# Redesigning a minibinder against SoxS

The starting design is a 64-residue minibinder that lays two helices against the regulatory protein SoxS from Alphaproteobacteria.

Target sequence: MSRPVLSALLLLVLSGLPGRPAPALELVMVEQAGCPWCARWDAEVGPEYPLTAEGRAAPLRRIDLHAPLPEDLILDSRPRLTPTFILVDDAGRELGRIEGYPGEDFFWGLLGILLDRAEPERDGQD

Starting design: RRARLTEESYEEALETVDEMMEEIAADGDDDNEEARQRQEQMRLELKQLYEQYWRKQLRRERRD

Predicted complex (target, then binder):
């Protein structure tokens, strides 16, 4: 008489991709009430921004020029005009900035430069 | 990448910078020299981006 003991099958649930931690980037937009060029960015770029690869990589965070700087931000200098766009990493440290809004096409161009610097080229195939 | 830079968009960007700097100068807190330096820096950044864009476009055209 044999009693086979069924070995418990160890179920390793391989979470598909633990090796894909995207660094949390944010694009900090410094704005203020009555800023005409802030309103222009909101009209021309704002609705599209979260739908783009750039906007998903660096979600928008709005702060007011005249409010105290949030303590989680480590900026190279205090912003002095609006709009100012500051790319920060997951520690809140400034990686680069765009001071002003030069229109839609040049905004995307300048942002692309900042993002290229922040994202190493390890996923060059798409 | 969403950047599509043309001579027309470059001229528009320069006009936008000039309009923004007029607003900053009217604020009354900065002197004219600081506002002028900031305007010149922004214009230089736009020029550099425009030149880099056309360098990339010429390299892409060589693939054809």
């Amino acid at each position: 008489m044999s009693r086979p003991v069924l070995s418990a099958l160890l179920l390793l649930v391989l979470s598909g991709l633990p090796g894909r931690p995207a660094p949390a980037l944010e694009l900090v937009m410094v704005e203020q009430a009555g800023c005409p060029w802030c309103a222009r960015w909101d009209a021309e770029v704002g609705p599209e921004y979260p739908l783009t690869a750039e906007g998903r990589a660096a979600p928008l965070r709005r702060i007011d020029l005249h409010a105290p700087l949030p303590e989680d931000l480590i900026l190279d200098s205090r912003p002095r005009l609006t709009p100012t766009f500051i790319l920060v990493d997951d520690a809140g440290r400034e990686l680069g900035r765009i001071e002003g809004y030069p229109g839609e096409d040049f905004f995307w161009g300048l942002l692309g430069i900042l993002l290229d610097r922040a994202e190493p080229e390890r996923d060059g195939q798409d | 990448r969403r950047a599509r830079l043309t001579e027309e968009s470059y001229e528009e960007a320069l006009e936008t910078v000039d309009e923004m700097m007029e607003e900053i100068a009217a604020d009354g807190d900065d002197d004219n020299e600081e506002a002028r330096q900031r305007q010149e820096q922004m214009r230089l950044e736009l020029k550099q981006l425009y030149e880099q864009y056309w360098r990339k476009q010429l390299r892409r055209e060589r693939r054809d």

Binder residues Leu5, Tyr10, Ala13, Leu46, Leu49 and Tyr50 gather around target Phe106. The first helix also meets target Trp37 and Leu81, while the second forms salt bridges with target Arg80 and Glu99.

All structures, and every gain, loss or tie in binding, are computed rather than measured. Each design alters the parent, the best binder so far, and its changes are kept only if it improves on that parent.

## Leu5 to Asn, Arg38 to Val, Met42 to Asn

Leu5, in the opening loop, touches target Asp105 and Phe106; second-helix Arg38 and Met42 meet target Glu99. Predicted affinity falls sharply, and no reliable pose emerges. Losing hydrophobic side chains and a salt bridge together may be responsible.

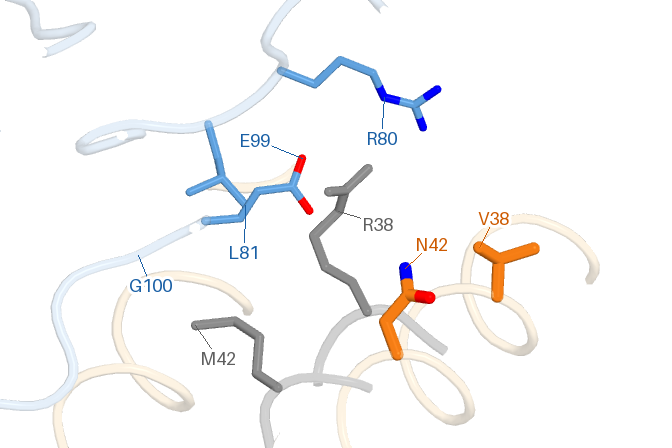
Met42 to Asn and Arg38 to Val on the parent's pose near target Arg80 and Glu99, with old side chains gray, new ones orange and target residues blue. In every panel, a dashed line is a polar contact in that particular model; some don't hold up in repeat predictions, and the text doesn't count them.

## Arg2 to His

Loop residue Arg2 pairs with target Glu48 and rests on target Trp108. Predicted affinity is essentially unchanged. Histidine touches target Thr52 and Trp108, so the salt bridge seems dispensable.

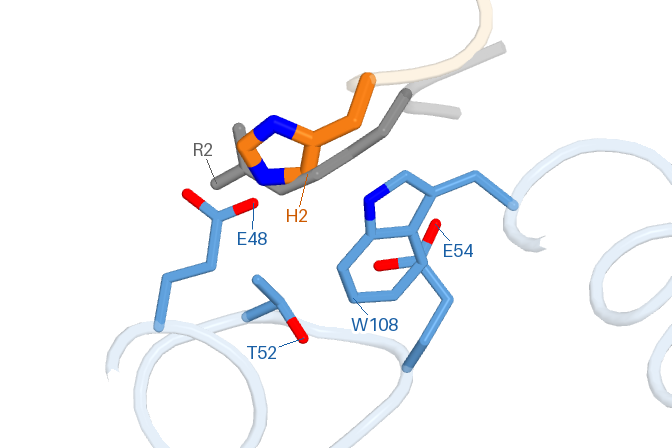
Arg2 to His beside target Glu48, Thr52 and Trp108.

## Glu34 to Tyr, Leu46 to Trp, Tyr50 to Phe

In the second helix, Glu34 pairs with target Arg80, while Leu46 and Tyr50 flank target Phe106. The design is predicted to bind more weakly. The salt bridge disappears, tryptophan reaches target Leu110, and the pose shifts, taking binder Leu49 off target Phe106. Crowding may contribute.

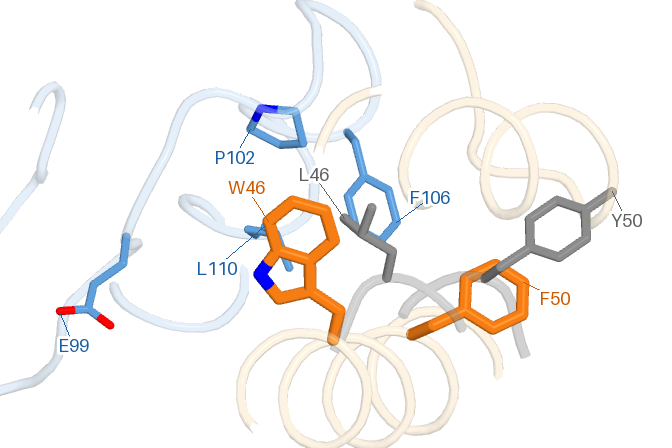
Leu46 to Trp and Tyr50 to Phe near target Phe106 and Leu110.

## Arg4 to Lys

Loop residue Arg4 only grazes target Asp105. Predicted affinity holds steady, probably because lysine keeps the charge and stays equally peripheral.

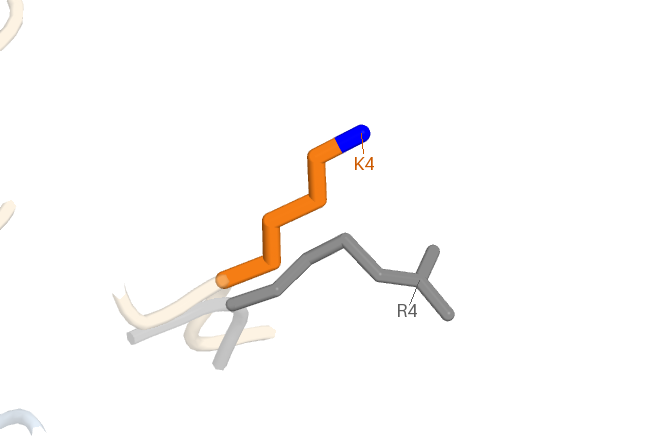
Arg4 to Lys, with no target residue near enough to draw.

## Arg4 to Tyr, Met20 to Asp, Arg38 to Leu

Arg4 is peripheral, first-helix Met20 lies against target Trp37 and Gly100, and Arg38 pairs with target Glu99. Predicted affinity is lower, and the binder cannot be placed reliably. Burying aspartate's charge is one possible cost.

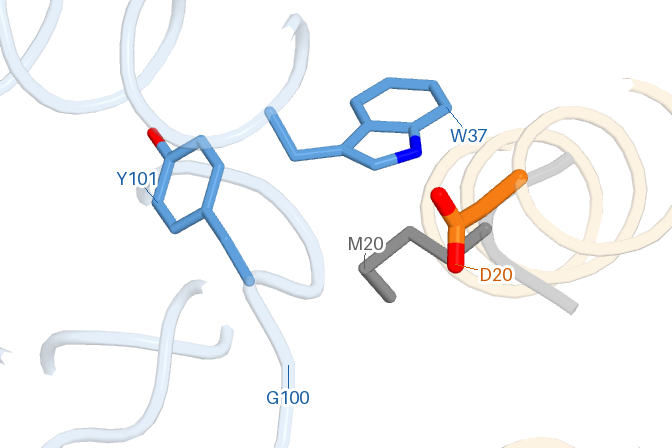
Met20 to Asp near target Trp37, Gly100 and Tyr101.

## Tyr50 to Phe

Tyr50 leans on target Phe106. Removing just its hydroxyl is expected to reduce affinity. Phenylalanine touches target Pro102 and Phe106 in a shifted pose; these contacts do not explain the loss.

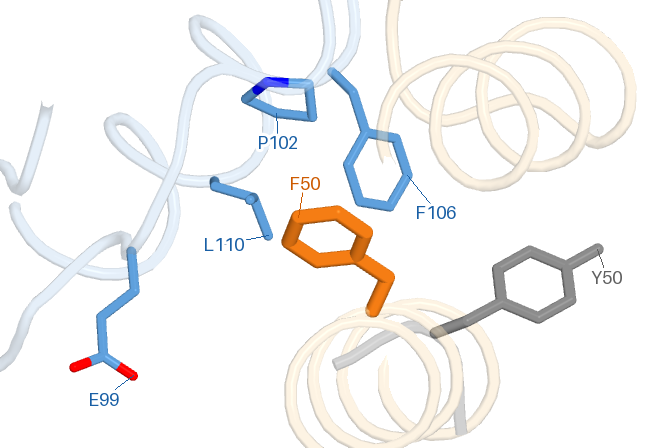
Tyr50 to Phe near target Pro102 and Phe106, with the parent laid onto the new pose.

## Ala3 to Leu

Ala3, in the opening loop, touches target Trp108. Predicted affinity rises, and this design becomes the parent. Leucine spans target Trp108 and Gly109, likely burying more nonpolar surface. Elsewhere, binder Val17 reaches target Pro102, and binder Met42 reaches target Leu110.

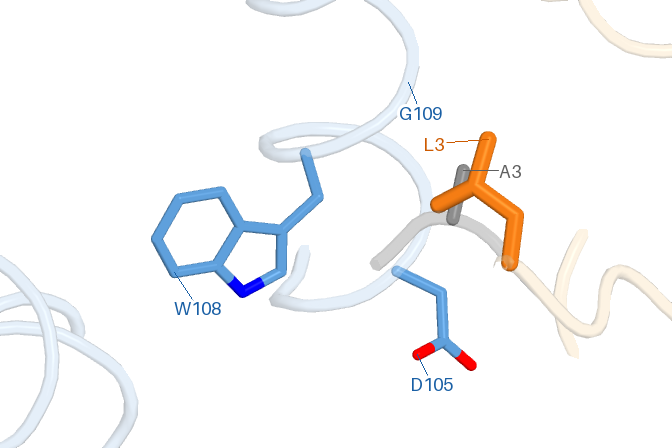
Ala3 to Leu beside target Trp108 and Gly109.

## Tyr10 to Arg

First-helix Tyr10 sits against target Phe106. The design is predicted to bind far more weakly and has no dependable pose. A flexible, charged side chain probably substitutes poorly for a ring in this hydrophobic cluster.

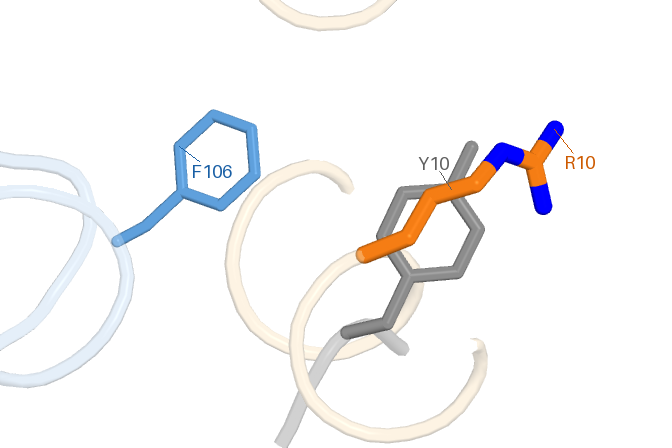
Tyr10 to Arg beside target Phe106.

## Leu5 to Thr, Glu19 to Tyr, Leu46 to Trp

Both leucines contact target Phe106, and first-helix Glu19 touches target Trp37. Predicted affinity falls steeply, leaving the pose uncertain. Shrinking one leucine and enlarging the other may spoil the cluster's fit.

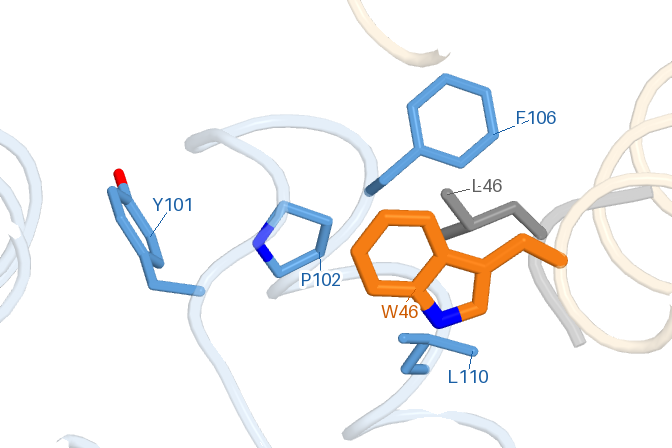
Leu46 to Trp on the parent's pose near target Pro102, Phe106 and Leu110.

## Leu5 to Phe, Met20 to Gln, Leu49 to Ala

Leu5 meets target Phe106, Met20 meets target Trp37, and second-helix Leu49 covers target Phe106, Gly109, Leu110 and Ile113. Together the changes are expected to reduce affinity. Phenylalanine stays on target Phe106 and glutamine hydrogen-bonds to target Tyr101's backbone, but alanine retains only target Phe106. That lost coverage is a plausible cause.

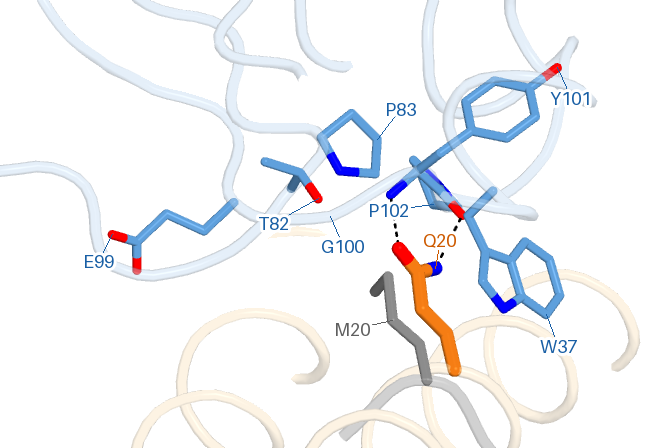
Met20 to Gln near target Trp37, Gly100 and Tyr101.

## Met20 to Gln

Met20, against target Trp37 and Gly100, now changes alone. Predicted affinity stays level, so methionine remains. Glutamine's hydrogen bond to target Tyr101's backbone may offset lost packing, which points to the other changes for the previous design's decline.

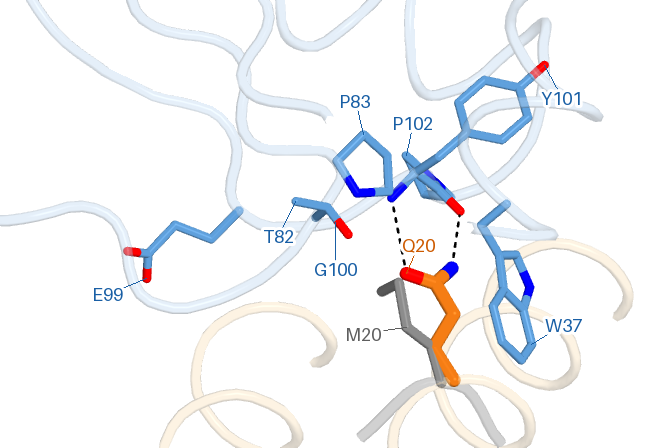
Met20 to Gln alone, beside target Trp37 and Tyr101.

## Tyr10 to Trp, Ala13 to Tyr, Met42 to Arg

First-helix Tyr10 and Ala13 touch target Phe106; Met42 touches target Glu99 and Leu110. Predicted affinity is much lower, with no trustworthy pose. Larger rings and a new charge may not fit this closely packed region.

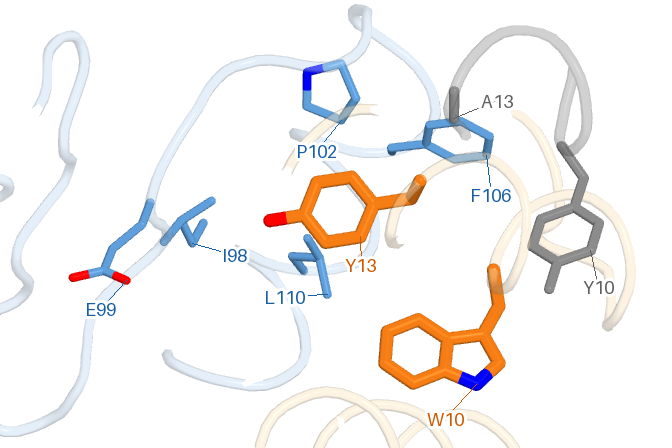
Ala13 to Tyr and Tyr10 to Trp near target Pro102 and Phe106.

## Ile24 to Leu, Asp30 to Glu, Glu45 to Asp

First-helix Ile24 touches target Leu81, Asp30 in the connecting loop pairs with target Arg80, and second-helix Glu45 brushes target Leu110. The design is predicted to bind far more tightly and becomes the parent.

Leu24 keeps target Leu81, Glu30 has no lasting contact, and Asp45 stays marginal. Binder Met20 trades target Trp37 for target Leu81, and binder Glu19 gains a hydrogen bond to target Trp37. Subtle repacking may help, but the contacts do not explain so large a gain or single out one change.

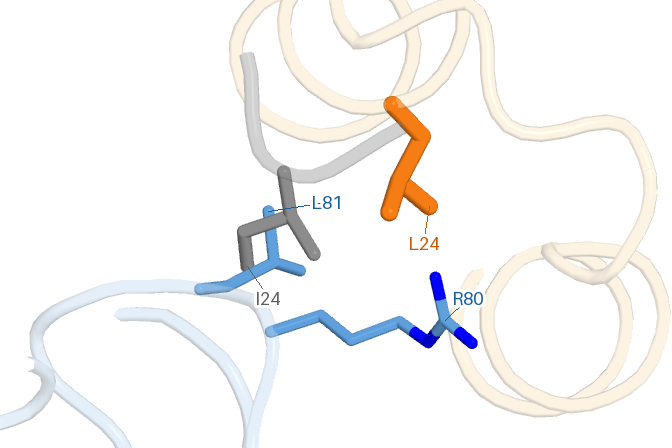
Ile24 to Leu near target Arg80 and Leu81, with the previous parent laid onto the new pose.

## Arg4 to Met, Leu24 to Phe, Asp31 to Leu

Leu24 rests on target Leu81, while loop residues Arg4 and Asp31 skim target Asp105 and Arg80, respectively. Predicted affinity drops greatly. The new residues keep those partners, but binder Met20 leaves target Leu81 and binder Glu19 loses its hydrogen bond. Phenylalanine's bulk may undo the repacking.

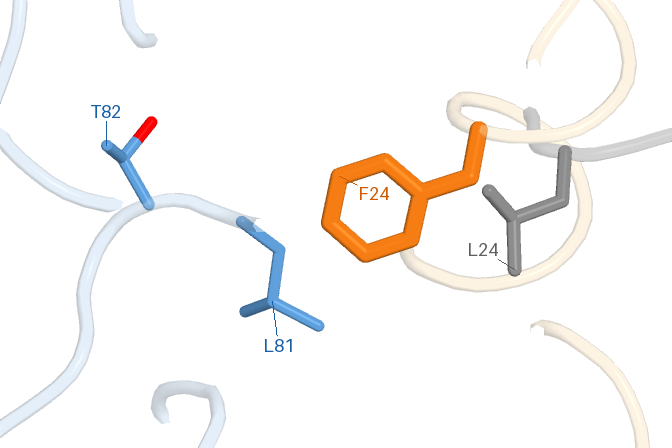
Leu24 to Phe near target Leu81 and Thr82, with the parent laid onto the new pose.

## Arg4 to His, Met20 to Gln, Gln41 to Arg

Met20 now touches target Leu81 and Gly100; Arg4 is marginal, and second-helix Gln41 has no stable partner. The design is predicted to bind more weakly. Glutamine again bonds to target Tyr101's backbone but misses target Leu81, and binder Glu19's hydrogen bond disappears. Methionine may matter more in this parent, though the other changes could contribute.

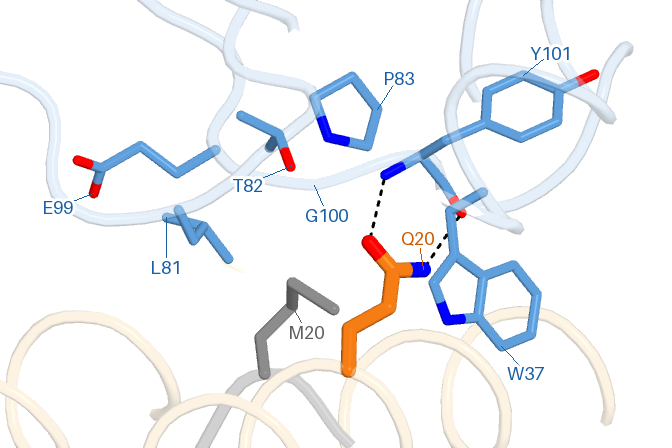
Met20 to Gln near target Trp37, Leu81 and Tyr101.

## Tyr50 to Asn

Tyr50 still borders target Phe106. Predicted affinity falls. Asparagine keeps that contact, but binder Arg1 loses its salt bridge with target Glu54, and binder Gln39 leaves target Leu81. Since phenylalanine also fares worse, both ring and hydroxyl may matter.

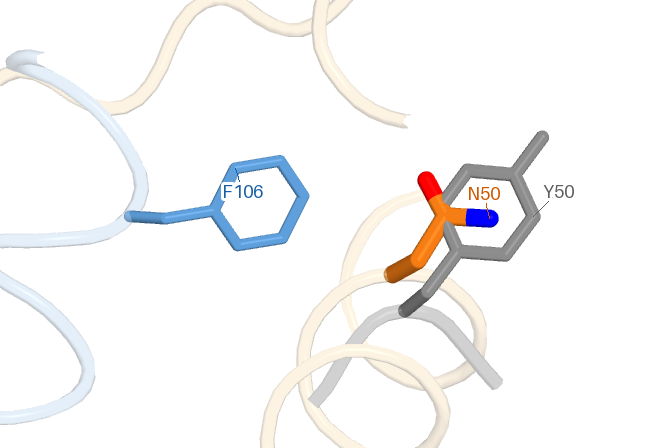
Tyr50 to Asn beside target Phe106.

## Tyr50 to Asn, Gln52 to Val, Arg62 to Ala

Of these second-helix residues, only Tyr50 consistently touches the target, at Phe106. Predicted affinity is again lower. The same contacts vanish as with asparagine alone, suggesting that losing tyrosine is the main cost.

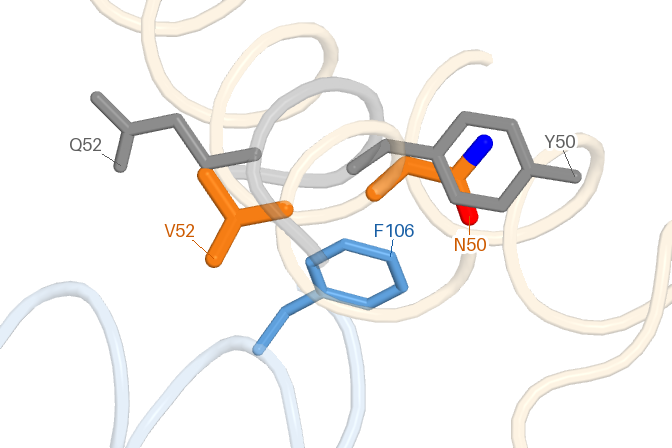
Tyr50 to Asn and Gln52 to Val, with target Phe106.

## Arg38 to His

Arg38 pairs with target Glu99 and hydrogen-bonds to target Ser77, but lies near like-charged target Arg97. Predicted affinity is about the same, so arginine stays. Histidine hydrogen-bonds to target Glu99, and reduced repulsion may balance the lost interactions, including binder Glu12's salt bridge with target Arg40.

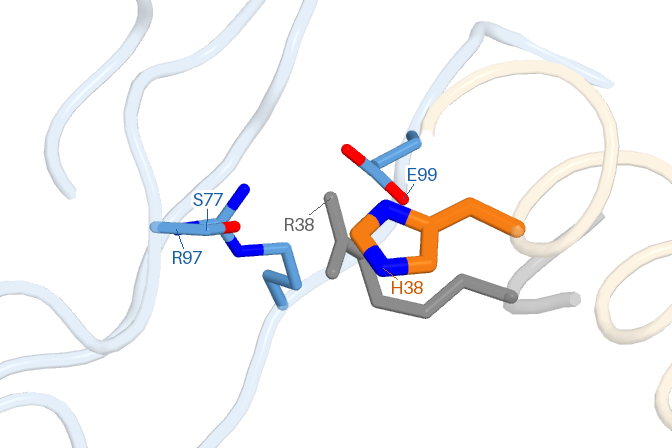
Arg38 to His near target Ser77, Arg97 and Glu99.

## What SoxS wants from a binder

The best design carries Ala3 to Leu, Ile24 to Leu, Asp30 to Glu and Glu45 to Asp. Its interface is confidently modelled, and its predicted affinity is far higher than the starting design's.

Final design: RRLRLTEESYEEALETVDEMMEELAADGDEDNEEARQRQEQMRLDLKQLYEQYWRKQLRRERRD

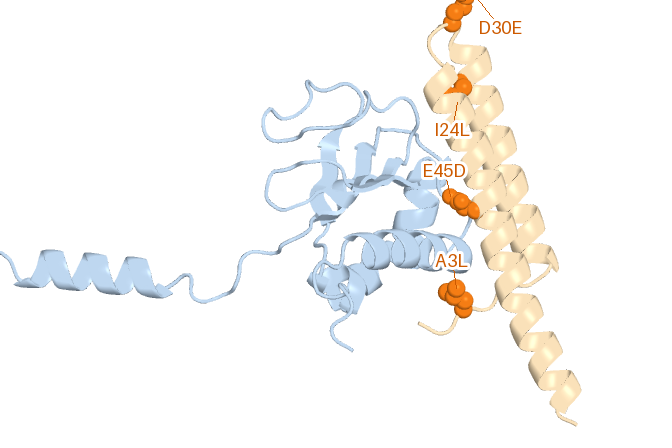
The final complex, with the target pale blue, the binder pale orange and changed side chains as orange spheres.

The predictions favor a fitted hydrophobic cluster around target Pro102, Phe106 and Leu110: binder leucines at 5, 46 and 49, tyrosines at 10 and 50, small Ala13 and nonpolar Met42. Single changes support the tyrosines; the rest is inferred from combinations. Binder Leu3 extends this surface over target Trp108 and Gly109.

Toward target Leu81, the favored design uses Met20 and Leu24, with acidic binder Asp27 and Asp29 pairing with target Arg80 and binder Glu19 bonding to target Trp37. Binder positions 2 and 38 tolerate histidine, and position 4 tolerates lysine.

The predictions disfavor arginine at binder position 10 and phenylalanine or asparagine at 50. Less certainly, they argue against large rings at 13, 24 or 46, polar residues at 5 or 42, aspartate at 20, and shortening Leu49.